# An antibody Fv against a DUF5629 domain-containing protein

Our target was a DUF5629 domain-containing protein. The site on it was built mostly from strands and loops, with a short stretch of helix.

Here is the target: MNFMTTIPTTLLAALEATTMLEIDGLHAWDFSLGEELNVECMDGRERKVWRFTTAQIDAATFDESLQSWVINDGNADHRIICCLDAFTPSDEDDSAQD

And here is the starting antibody Fv: VH: QVQLQESGPGLVKPSETLSLTCTVSGGSILFRHFHWGWIRQPPGKGLEWIGSIDPSGRTYYNPSLKSRVTISVDTSKNQFSLKMNSMTAADTAVYYCARLNLLPFDGDLSRYSLLVRYWGQGTLVTVSS VL: QSALTQPPSVSGAPGQRVAISCTGSSAYIGDDTLIHWYQQLPRTAPKLLIYGNSFRPSGVPDRFSGSQSGTSASLVITGLQPEDEADYFCQSYNESLGLLVFGTGTKVTVL

Structure prediction before any mutation:
Amino acid sequence: MNFMTTIPTTLLAALEATTMLEIDGLHAWDFSLGEELNVECMDGRERKVWRFTTAQIDAATFDESLQSWVINDGNADHRIICCLDAFTPSDEDDSAQD
Amino acid sequence: QVQLQESGPGLVKPSETLSLTCTVSGGSILFRHFHWGWIRQPPGKGLEWIGSIDPSGRTYYNPSLKSRVTISVDTSKNQFSLKMNSMTAADTAVYYCARLNLLPFDGDLSRYSLLVRYWGQGTLVTVSS
Amino acid sequence: QSALTQPPSVSGAPGQRVAISCTGSSAYIGDDTLIHWYQQLPRTAPKLLIYGNSFRPSGVPDRFSGSQSGTSASLVITGLQPEDEADYFCQSYNESLGLLVFGTGTKVTVL
Repeated sequence: MNFMTTIPTTLLAALEATTMLEIDGLHAWDFSLGEELNVECMDGRERKVWRFTTAQIDAATFDESLQSWVINDGNADHRIICCLDAFTPSDEDDSAQD
Repeated sequence: QVQLQESGPGLVKPSETLSLTCTVSGGSILFRHFHWGWIRQPPGKGLEWIGSIDPSGRTYYNPSLKSRVTISVDTSKNQFSLKMNSMTAADTAVYYCARLNLLPFDGDLSRYSLLVRYWGQGTLVTVSS
Repeated sequence: QSALTQPPSVSGAPGQRVAISCTGSSAYIGDDTLIHWYQQLPRTAPKLLIYGNSFRPSGVPDRFSGSQSGTSASLVITGLQPEDEADYFCQSYNESLGLLVFGTGTKVTVL
């Protein structure tokens, strides 16, 4: 059996396709992409926010060994994981035009 | 920052169809992480969820309204829309468009809640002859 | 009947503590649910106030707190201020049914 997981060629494409997003091992309950990427996570009771410019997003690289994106915020590298499978767009039983 | 703006008629005659559009700026409706929805509030009353749609086109409707509601997306214009048939005076309300965020349960990422992260400004729709 | 019930109104003087309950059936509120809260200032759209039972988004003062136990959730405002005079709504989502429901709403009056 050959399953090929399509890895988007850019971080932007992965962000558009993902159903769940993690950064540095934390779940991102909110993110926005406009002039900047803003990602917000809960870390216990502490809220954490990351901001990335368009240039930083464009420079992000995919690490195939860890199946994650590496993005630098000008100070440090961060890892972004996009969940691209469990919520497929082809919901055979529920993909209905109502 | 994400902003939502409703547009459409403020006055609708009884039995006619309401058509509203929400324009999204500061973010993309293609992100599958978010659902896009409509909520209404009759004057002086509470909030009623009408329905929502995800970027894959799957819709979820309030059962009390389902027979006369359609929500759709126009990704090329970064917009989503509400169509509600057979309007009556009871449908007079402020209509809000909304972005809904998924929040997974602690310790079980296969389950989630939905919450309204951003609300539009709201538009009053009056149903009157 | 609404799926989530709140008292129609509560009031308090500046500096006092008020609490708003949100109750309902286990389909919408229980140990296995998450409750969110919204503040609606007069003539404005609602705004997210508390999410996931107890978390505050950026910009919400720490005098607002939330909790959930059993079939009841609570929003507490300590140090009540005149600008807190608003309507407050709880909200739940039932994933199995695909239904999003709001509470009946509570008007907070600052005396």

All structures and effects on binding were computed, not measured. Residues are numbered sequentially along each chain, not by an antibody scheme.

Let's get our bearings. At the start, target W29 lay among heavy-chain L103, L115 and R117 and light-chain L48 and Y51. Next door, target D30 formed salt bridges with heavy-chain R99 and R117 and a hydrogen bond with heavy-chain N101. CDR-H1 covered the area around target E16, T18 and F31, while CDR-L2 reached target M42 and R47. Each mutant was made from the running best, initially this design, and compared with it.

## Light-chain Y51E

With light-chain Y51E, in the framework, the binder was expected to bind less tightly. The tyrosine had rested against target W29 and M42 and hydrogen-bonded to W29. The mutant could not be placed reliably, so its contacts are unknown, but a charged carboxylate was plausibly a poor replacement for a ring beside those largely nonpolar side chains. The starting design stayed.

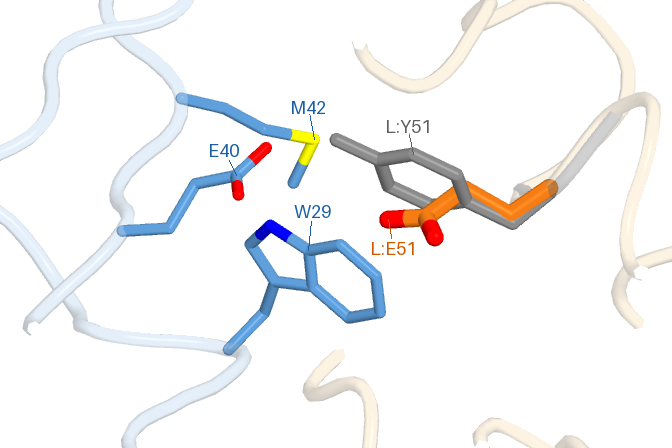
Light-chain Y51E laid onto the earlier pose, with the old side chain gray, the new one orange, and target W29, E40 and M42 blue. Dashes in these pictures mark polar contacts in a single prediction; the description keeps to bonds found in a majority of the models.

## Heavy-chain R99F

As a result of heavy-chain R99F, in CDR-H3, predicted affinity decreased. The arginine had paired with target D30, and phenylalanine has no charge to offer an aspartate. Losing that salt bridge is the natural explanation, although there was no dependable pose in which to check it. The edit was dropped.

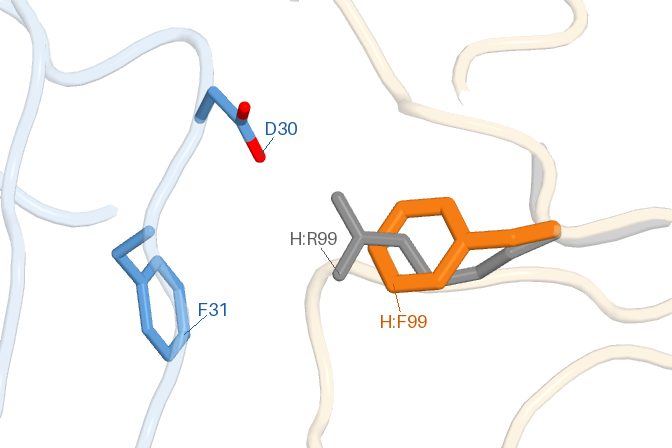
Heavy-chain R99F laid onto the earlier pose, beside target D30 and F31.

## Light-chain Y51F

With light-chain Y51F, modelled binding came out stronger than for the running best. Removing the hydroxyl cost the hydrogen bond to target W29, but the ring still lay against W29 and M42. Elsewhere, heavy-chain L109 gained contact with target H27. Set this beside the glutamate, and it suggests that the ring mattered more here than the hydrogen bond. This mutant became the running best.

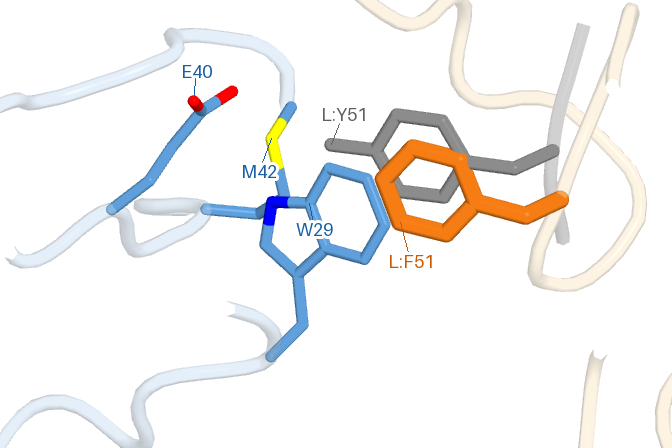
Light-chain Y51F with target W29, E40 and M42.

## Heavy-chain N101D

With heavy-chain N101D, in CDR-H3, the binder was expected to bind far less tightly. The asparagine had hydrogen-bonded to both target D30 and the backbone of target W29. No trustworthy pose emerged, so we have to reason from chemistry. Aspartate keeps the shape but loses the amide's hydrogen-bond donor, and it would probably have set one negative charge against another. The edit was discarded.

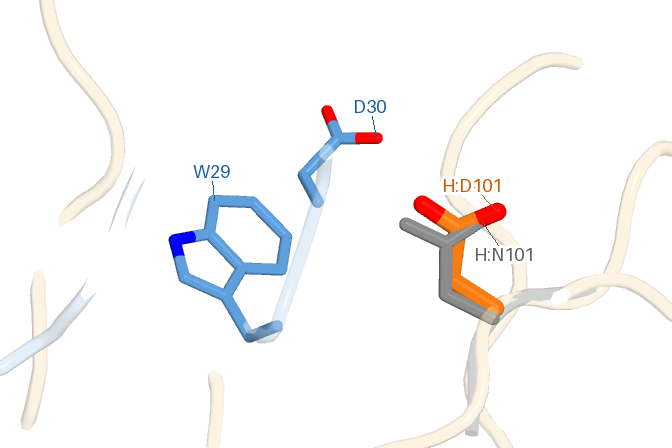
Heavy-chain N101D laid onto the earlier pose, next to target W29 and D30.

## Light-chain F55W

After light-chain F55W, in CDR-L2, predicted affinity held about steady. Tryptophan preserved the contact with target M42 and added a hydrogen bond to the backbone of target G44. Meanwhile, heavy-chain P55 met target F87, but heavy-chain R32 lost a salt bridge to target D85. The gains and the loss may have cancelled, and the running best kept its phenylalanine.

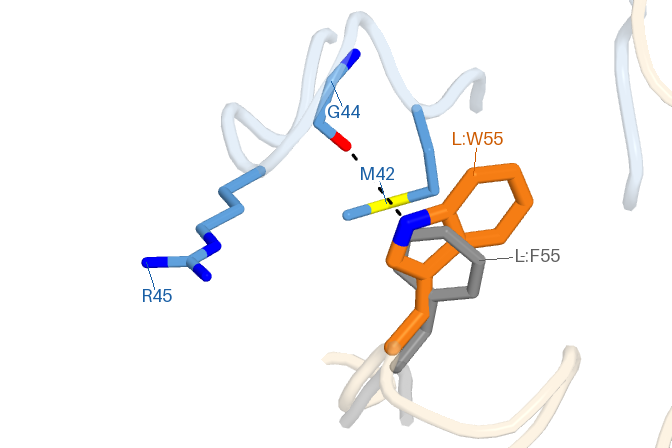
Light-chain F55W with target M42, G44 and R45.

## Heavy-chain I29S

With heavy-chain I29S, in CDR-H1, computed binding came out far stronger than for the running best. The isoleucine had made no consistent contact with the target, and the serine only grazed target E16, so direct contact hardly explains it.

Notice, though, that the pose moved. Heavy-chain L30 settled against target F31, heavy-chain N101 against target W29, and light-chain R56 gained a backbone hydrogen bond to target R47. Heavy-chain F31 left target E16 and L33, and heavy-chain R32 left target A17. Perhaps the small polar residue let the loop, and with it the Fv, sit differently. The edit was carried forward.

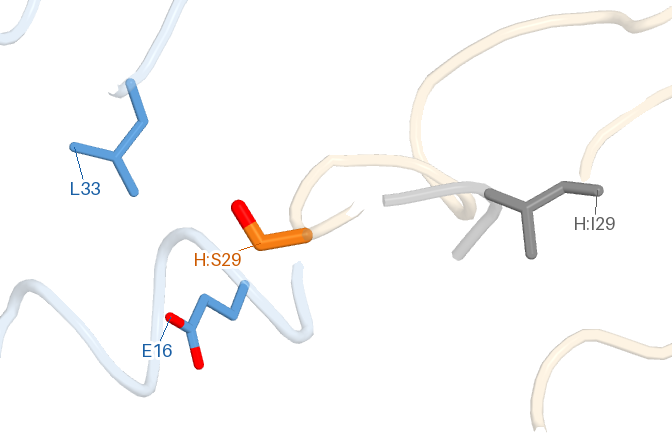
Heavy-chain I29S near target E16 and L33, with the old binder laid onto the new pose.

## Heavy-chain L109G

With heavy-chain L109G, in CDR-H3, the binder was expected to bind less tightly. The leucine had leaned on target M20 and H27, whereas glycine made no lasting contact, and the pose shifted. Removing the side chain probably uncovered that patch, and it may also have loosened the loop. Leucine stayed.

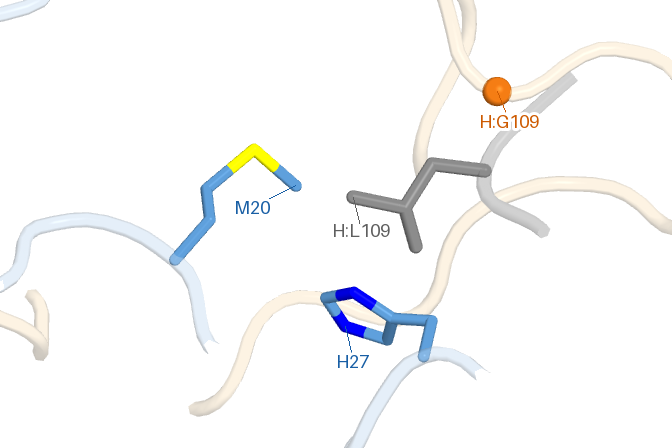
Heavy-chain L109G with target M20 and H27.

## Heavy-chain L30M

As a result of heavy-chain L30M, in CDR-H1, predicted affinity fell. The pose moved, but methionine touched target F31 and L33 just as leucine had, so the contacts leave this unexplained. One possibility is that a flexible, unbranched side chain cost more to hold in place. The running best was unchanged.

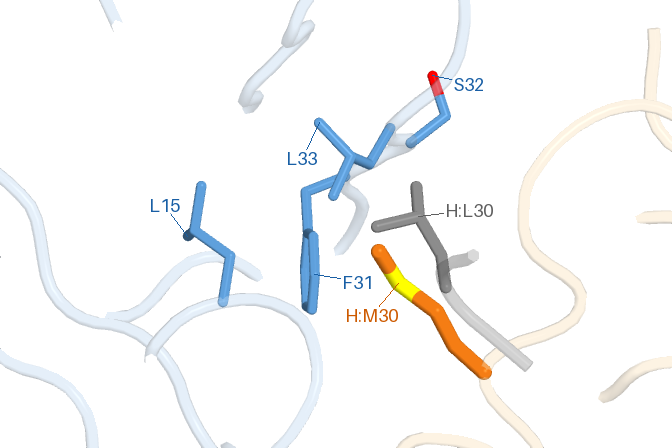
Heavy-chain L30M with target L15, F31, S32 and L33.

## Heavy-chain L30F + L109Y

With heavy-chain L30F + L109Y, modelled binding came out weaker than for the running best. In an altered pose, the phenylalanine kept target F31 and L33 and also reached L15, E16 and S32. The tyrosine stayed against target H27 and hydrogen-bonded to its backbone, but gave up target M20. Heavy-chain H33 also gained a hydrogen bond to the backbone of target T18.

So broader contact did not bring a better prediction. The bulkier rings may have disturbed the fit, though we cannot separate their effects. Neither was kept.

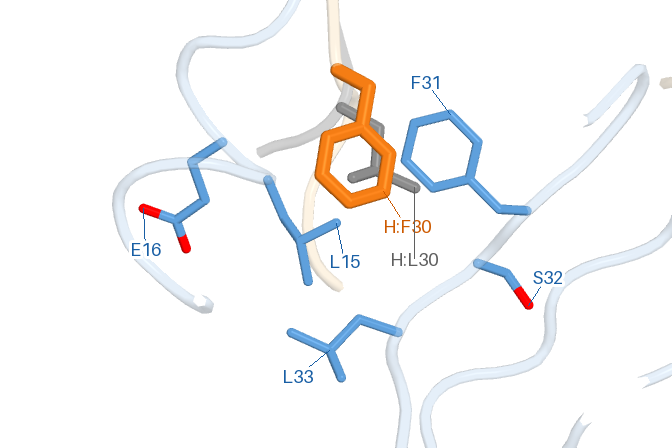
Heavy-chain L30F with target L15, E16, F31, S32 and L33.

## Heavy-chain L30M + light-chain R56W

With heavy-chain L30M + light-chain R56W, the binder was expected to bind less tightly. The methionine met target S32 as well as F31 and L33. In CDR-L2, the arginine's backbone hydrogen bond to target R47 disappeared, and tryptophan found no stable partner. The pose changed, and heavy-chain H33 came off target M20. Since the methionine had already fared worse alone, we cannot assign this loss to the tryptophan. Both edits were dropped.

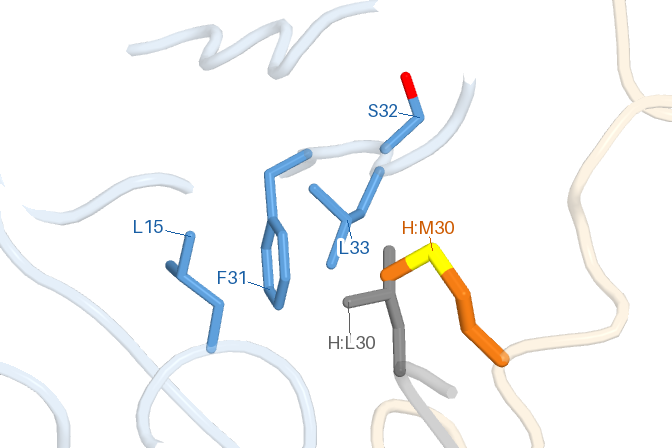
Heavy-chain L30M beside target L15, F31, S32 and L33.

## Light-chain F51Y + E95R

As a result of light-chain F51Y + E95R, predicted affinity increased. The restored tyrosine lay against target W29, as phenylalanine had, and now hydrogen-bonded to target R47. Light-chain position 95, in CDR-L3, had no persistent target contact before or after. As the pose shifted, heavy-chain F31 gained target L15, E16 and F31, while heavy-chain L30 let go of target F31.

Remember that removing this hydroxyl had helped earlier. It may have found a better partner in the new pose, or the charge reversal may have suited an acidic target from a distance. Neither edit can take the credit alone, and both went forward.

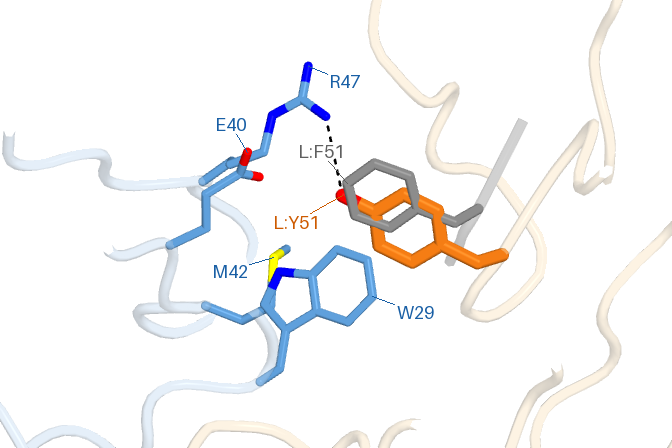
Light-chain F51Y with target W29, E40, M42 and R47.

## Heavy-chain N101W

With heavy-chain N101W, computed binding came out far weaker than for the running best. The asparagine had been nestled against target W29, hydrogen-bonding to its backbone and to target D30. The mutant's placement was uncertain, but a large indole would likely have crowded this spot without reproducing those bonds. Asparagine stayed.

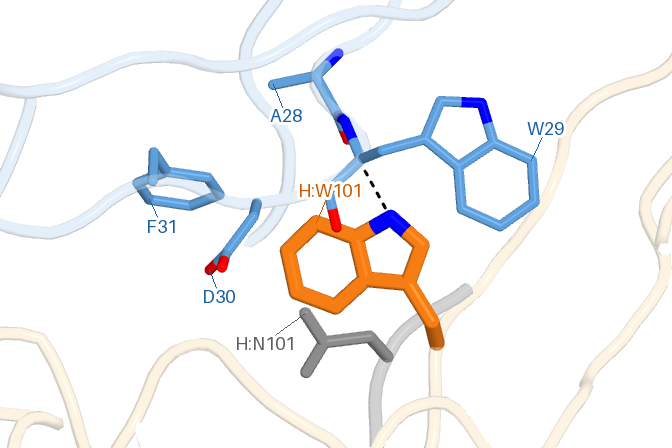
Heavy-chain N101W with target A28, W29, D30 and F31.

## Heavy-chain H33Q + L103P

With heavy-chain H33Q + L103P, in CDR-H1 and CDR-H3, the binder was expected to bind much less tightly. Glutamine preserved the histidine's hydrogen bonds to the target backbone at T18, L21 and A28. It also kept target F31 and picked up T19, but lost the packing against M20, L21 and A28. Proline merely brushed target H27 and W29, where leucine had sat against W29.

The pose moved too. Heavy-chain P104 traded target H27 for W29 and M42, heavy-chain L109 lost target H27, and light-chain Y51 lost its bond to target R47. Poorer packing or a loop reshaped by proline could be responsible, but neither edit was tried alone. Both were discarded.

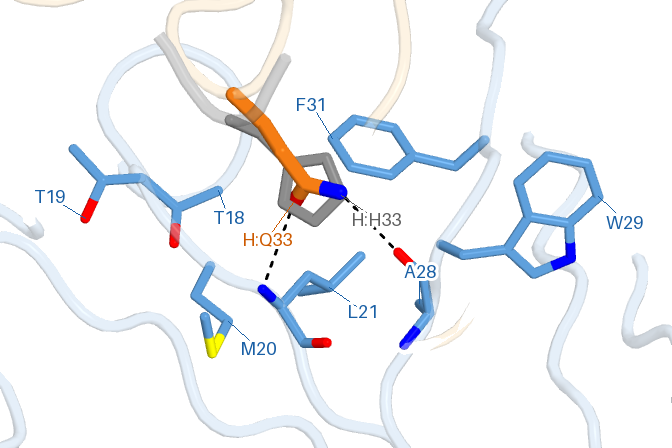
Heavy-chain H33Q with target T18, T19, M20, L21, A28, W29 and F31.

## Heavy-chain N101T

As a result of heavy-chain N101T, predicted affinity decreased sharply. Threonine still touched target W29 and bonded to its backbone, but the hydrogen bond to target D30 was gone. Light-chain Y51 and R56 also lost their bonds to target R47.

New contacts, of heavy-chain F34 with target D30, heavy-chain R58 with target A96 and light-chain Y51 with target M42, evidently did not compensate. Together with aspartate and tryptophan, this suggests that the position needed a compact amide able to make both hydrogen bonds. The edit was not kept.

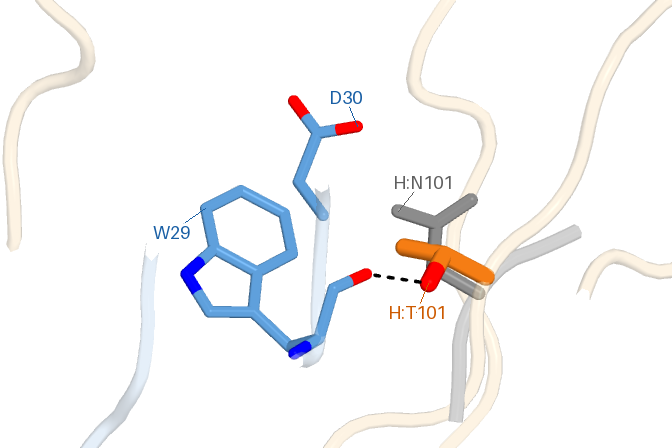
Heavy-chain N101T with target W29 and D30.

## Heavy-chain L102F

With heavy-chain L102F, in CDR-H3, modelled binding came out much weaker than for the running best. Both side chains lay against target H27, so the local contact tells us little. Over in CDR-H1, however, heavy-chain F31 lost target L15, E16 and F31, while heavy-chain L30 regained target F31. The larger ring may have upset the fit of that other loop. Leucine was retained.

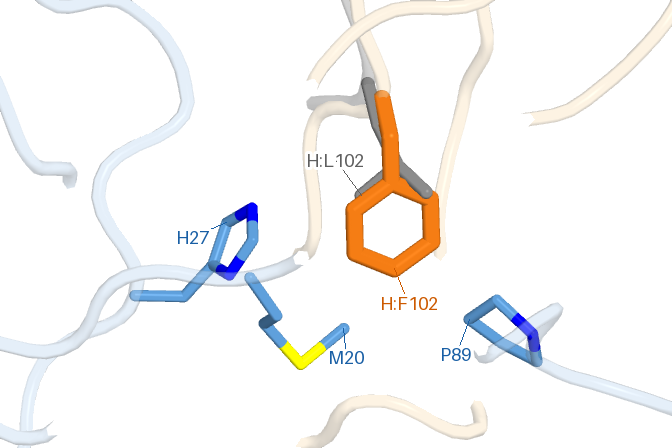
Heavy-chain L102F with target M20, H27 and P89.

## The resulting design and what the target wants

The best design overall came from light-chain F51Y + E95R, and it was predicted to bind far more strongly than the start. Because light-chain position 51 had returned to tyrosine, its net edits were just heavy-chain I29S + light-chain E95R.

Here is its sequence: VH: QVQLQESGPGLVKPSETLSLTCTVSGGSSLFRHFHWGWIRQPPGKGLEWIGSIDPSGRTYYNPSLKSRVTISVDTSKNQFSLKMNSMTAADTAVYYCARLNLLPFDGDLSRYSLLVRYWGQGTLVTVSS VL: QSALTQPPSVSGAPGQRVAISCTGSSAYIGDDTLIHWYQQLPRTAPKLLIYGNSFRPSGVPDRFSGSQSGTSASLVITGLQPEDEADYFCQSYNRSLGLLVFGTGTKVTVL

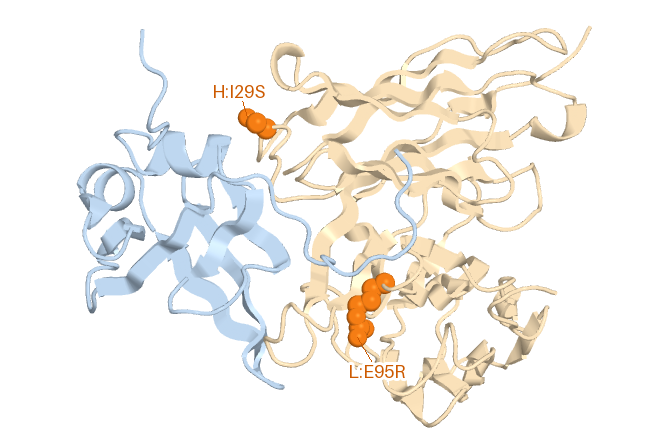
The whole final complex, with the target pale blue, the binder pale orange, and the side chains that differ from the start as orange spheres.

So what should you take away? At target W29 and D30, the predictions favored nonpolar cover for the tryptophan and positive charges or hydrogen-bond donors for the aspartate. Heavy-chain N101 served both, and every replacement tried fared far worse. Heavy-chain R99 and R117 supplied the charge, while heavy-chain L103 and L115 and a ring at light-chain position 51 supplied cover. Tyrosine there could also reach target R47, alongside light-chain R56.

Around that center, the predictions favored leucines at heavy-chain positions 102 and 109, against target H27. In CDR-H1, the favored arrangement had serine at heavy-chain position 29, leucine at 30, phenylalanine at 31 against target L15, F31 and L33, and heavy-chain H33 combining packing with bonds to the target backbone. Both net edits sat where direct contact was slight or absent, so such positions deserve attention too.

The predictions argued against putting acidic side chains beside target W29 and D30, removing D30's polar partners, stripping away CDR-H3 packing, and swapping those leucines for larger rings, even when a ring touched more of the target.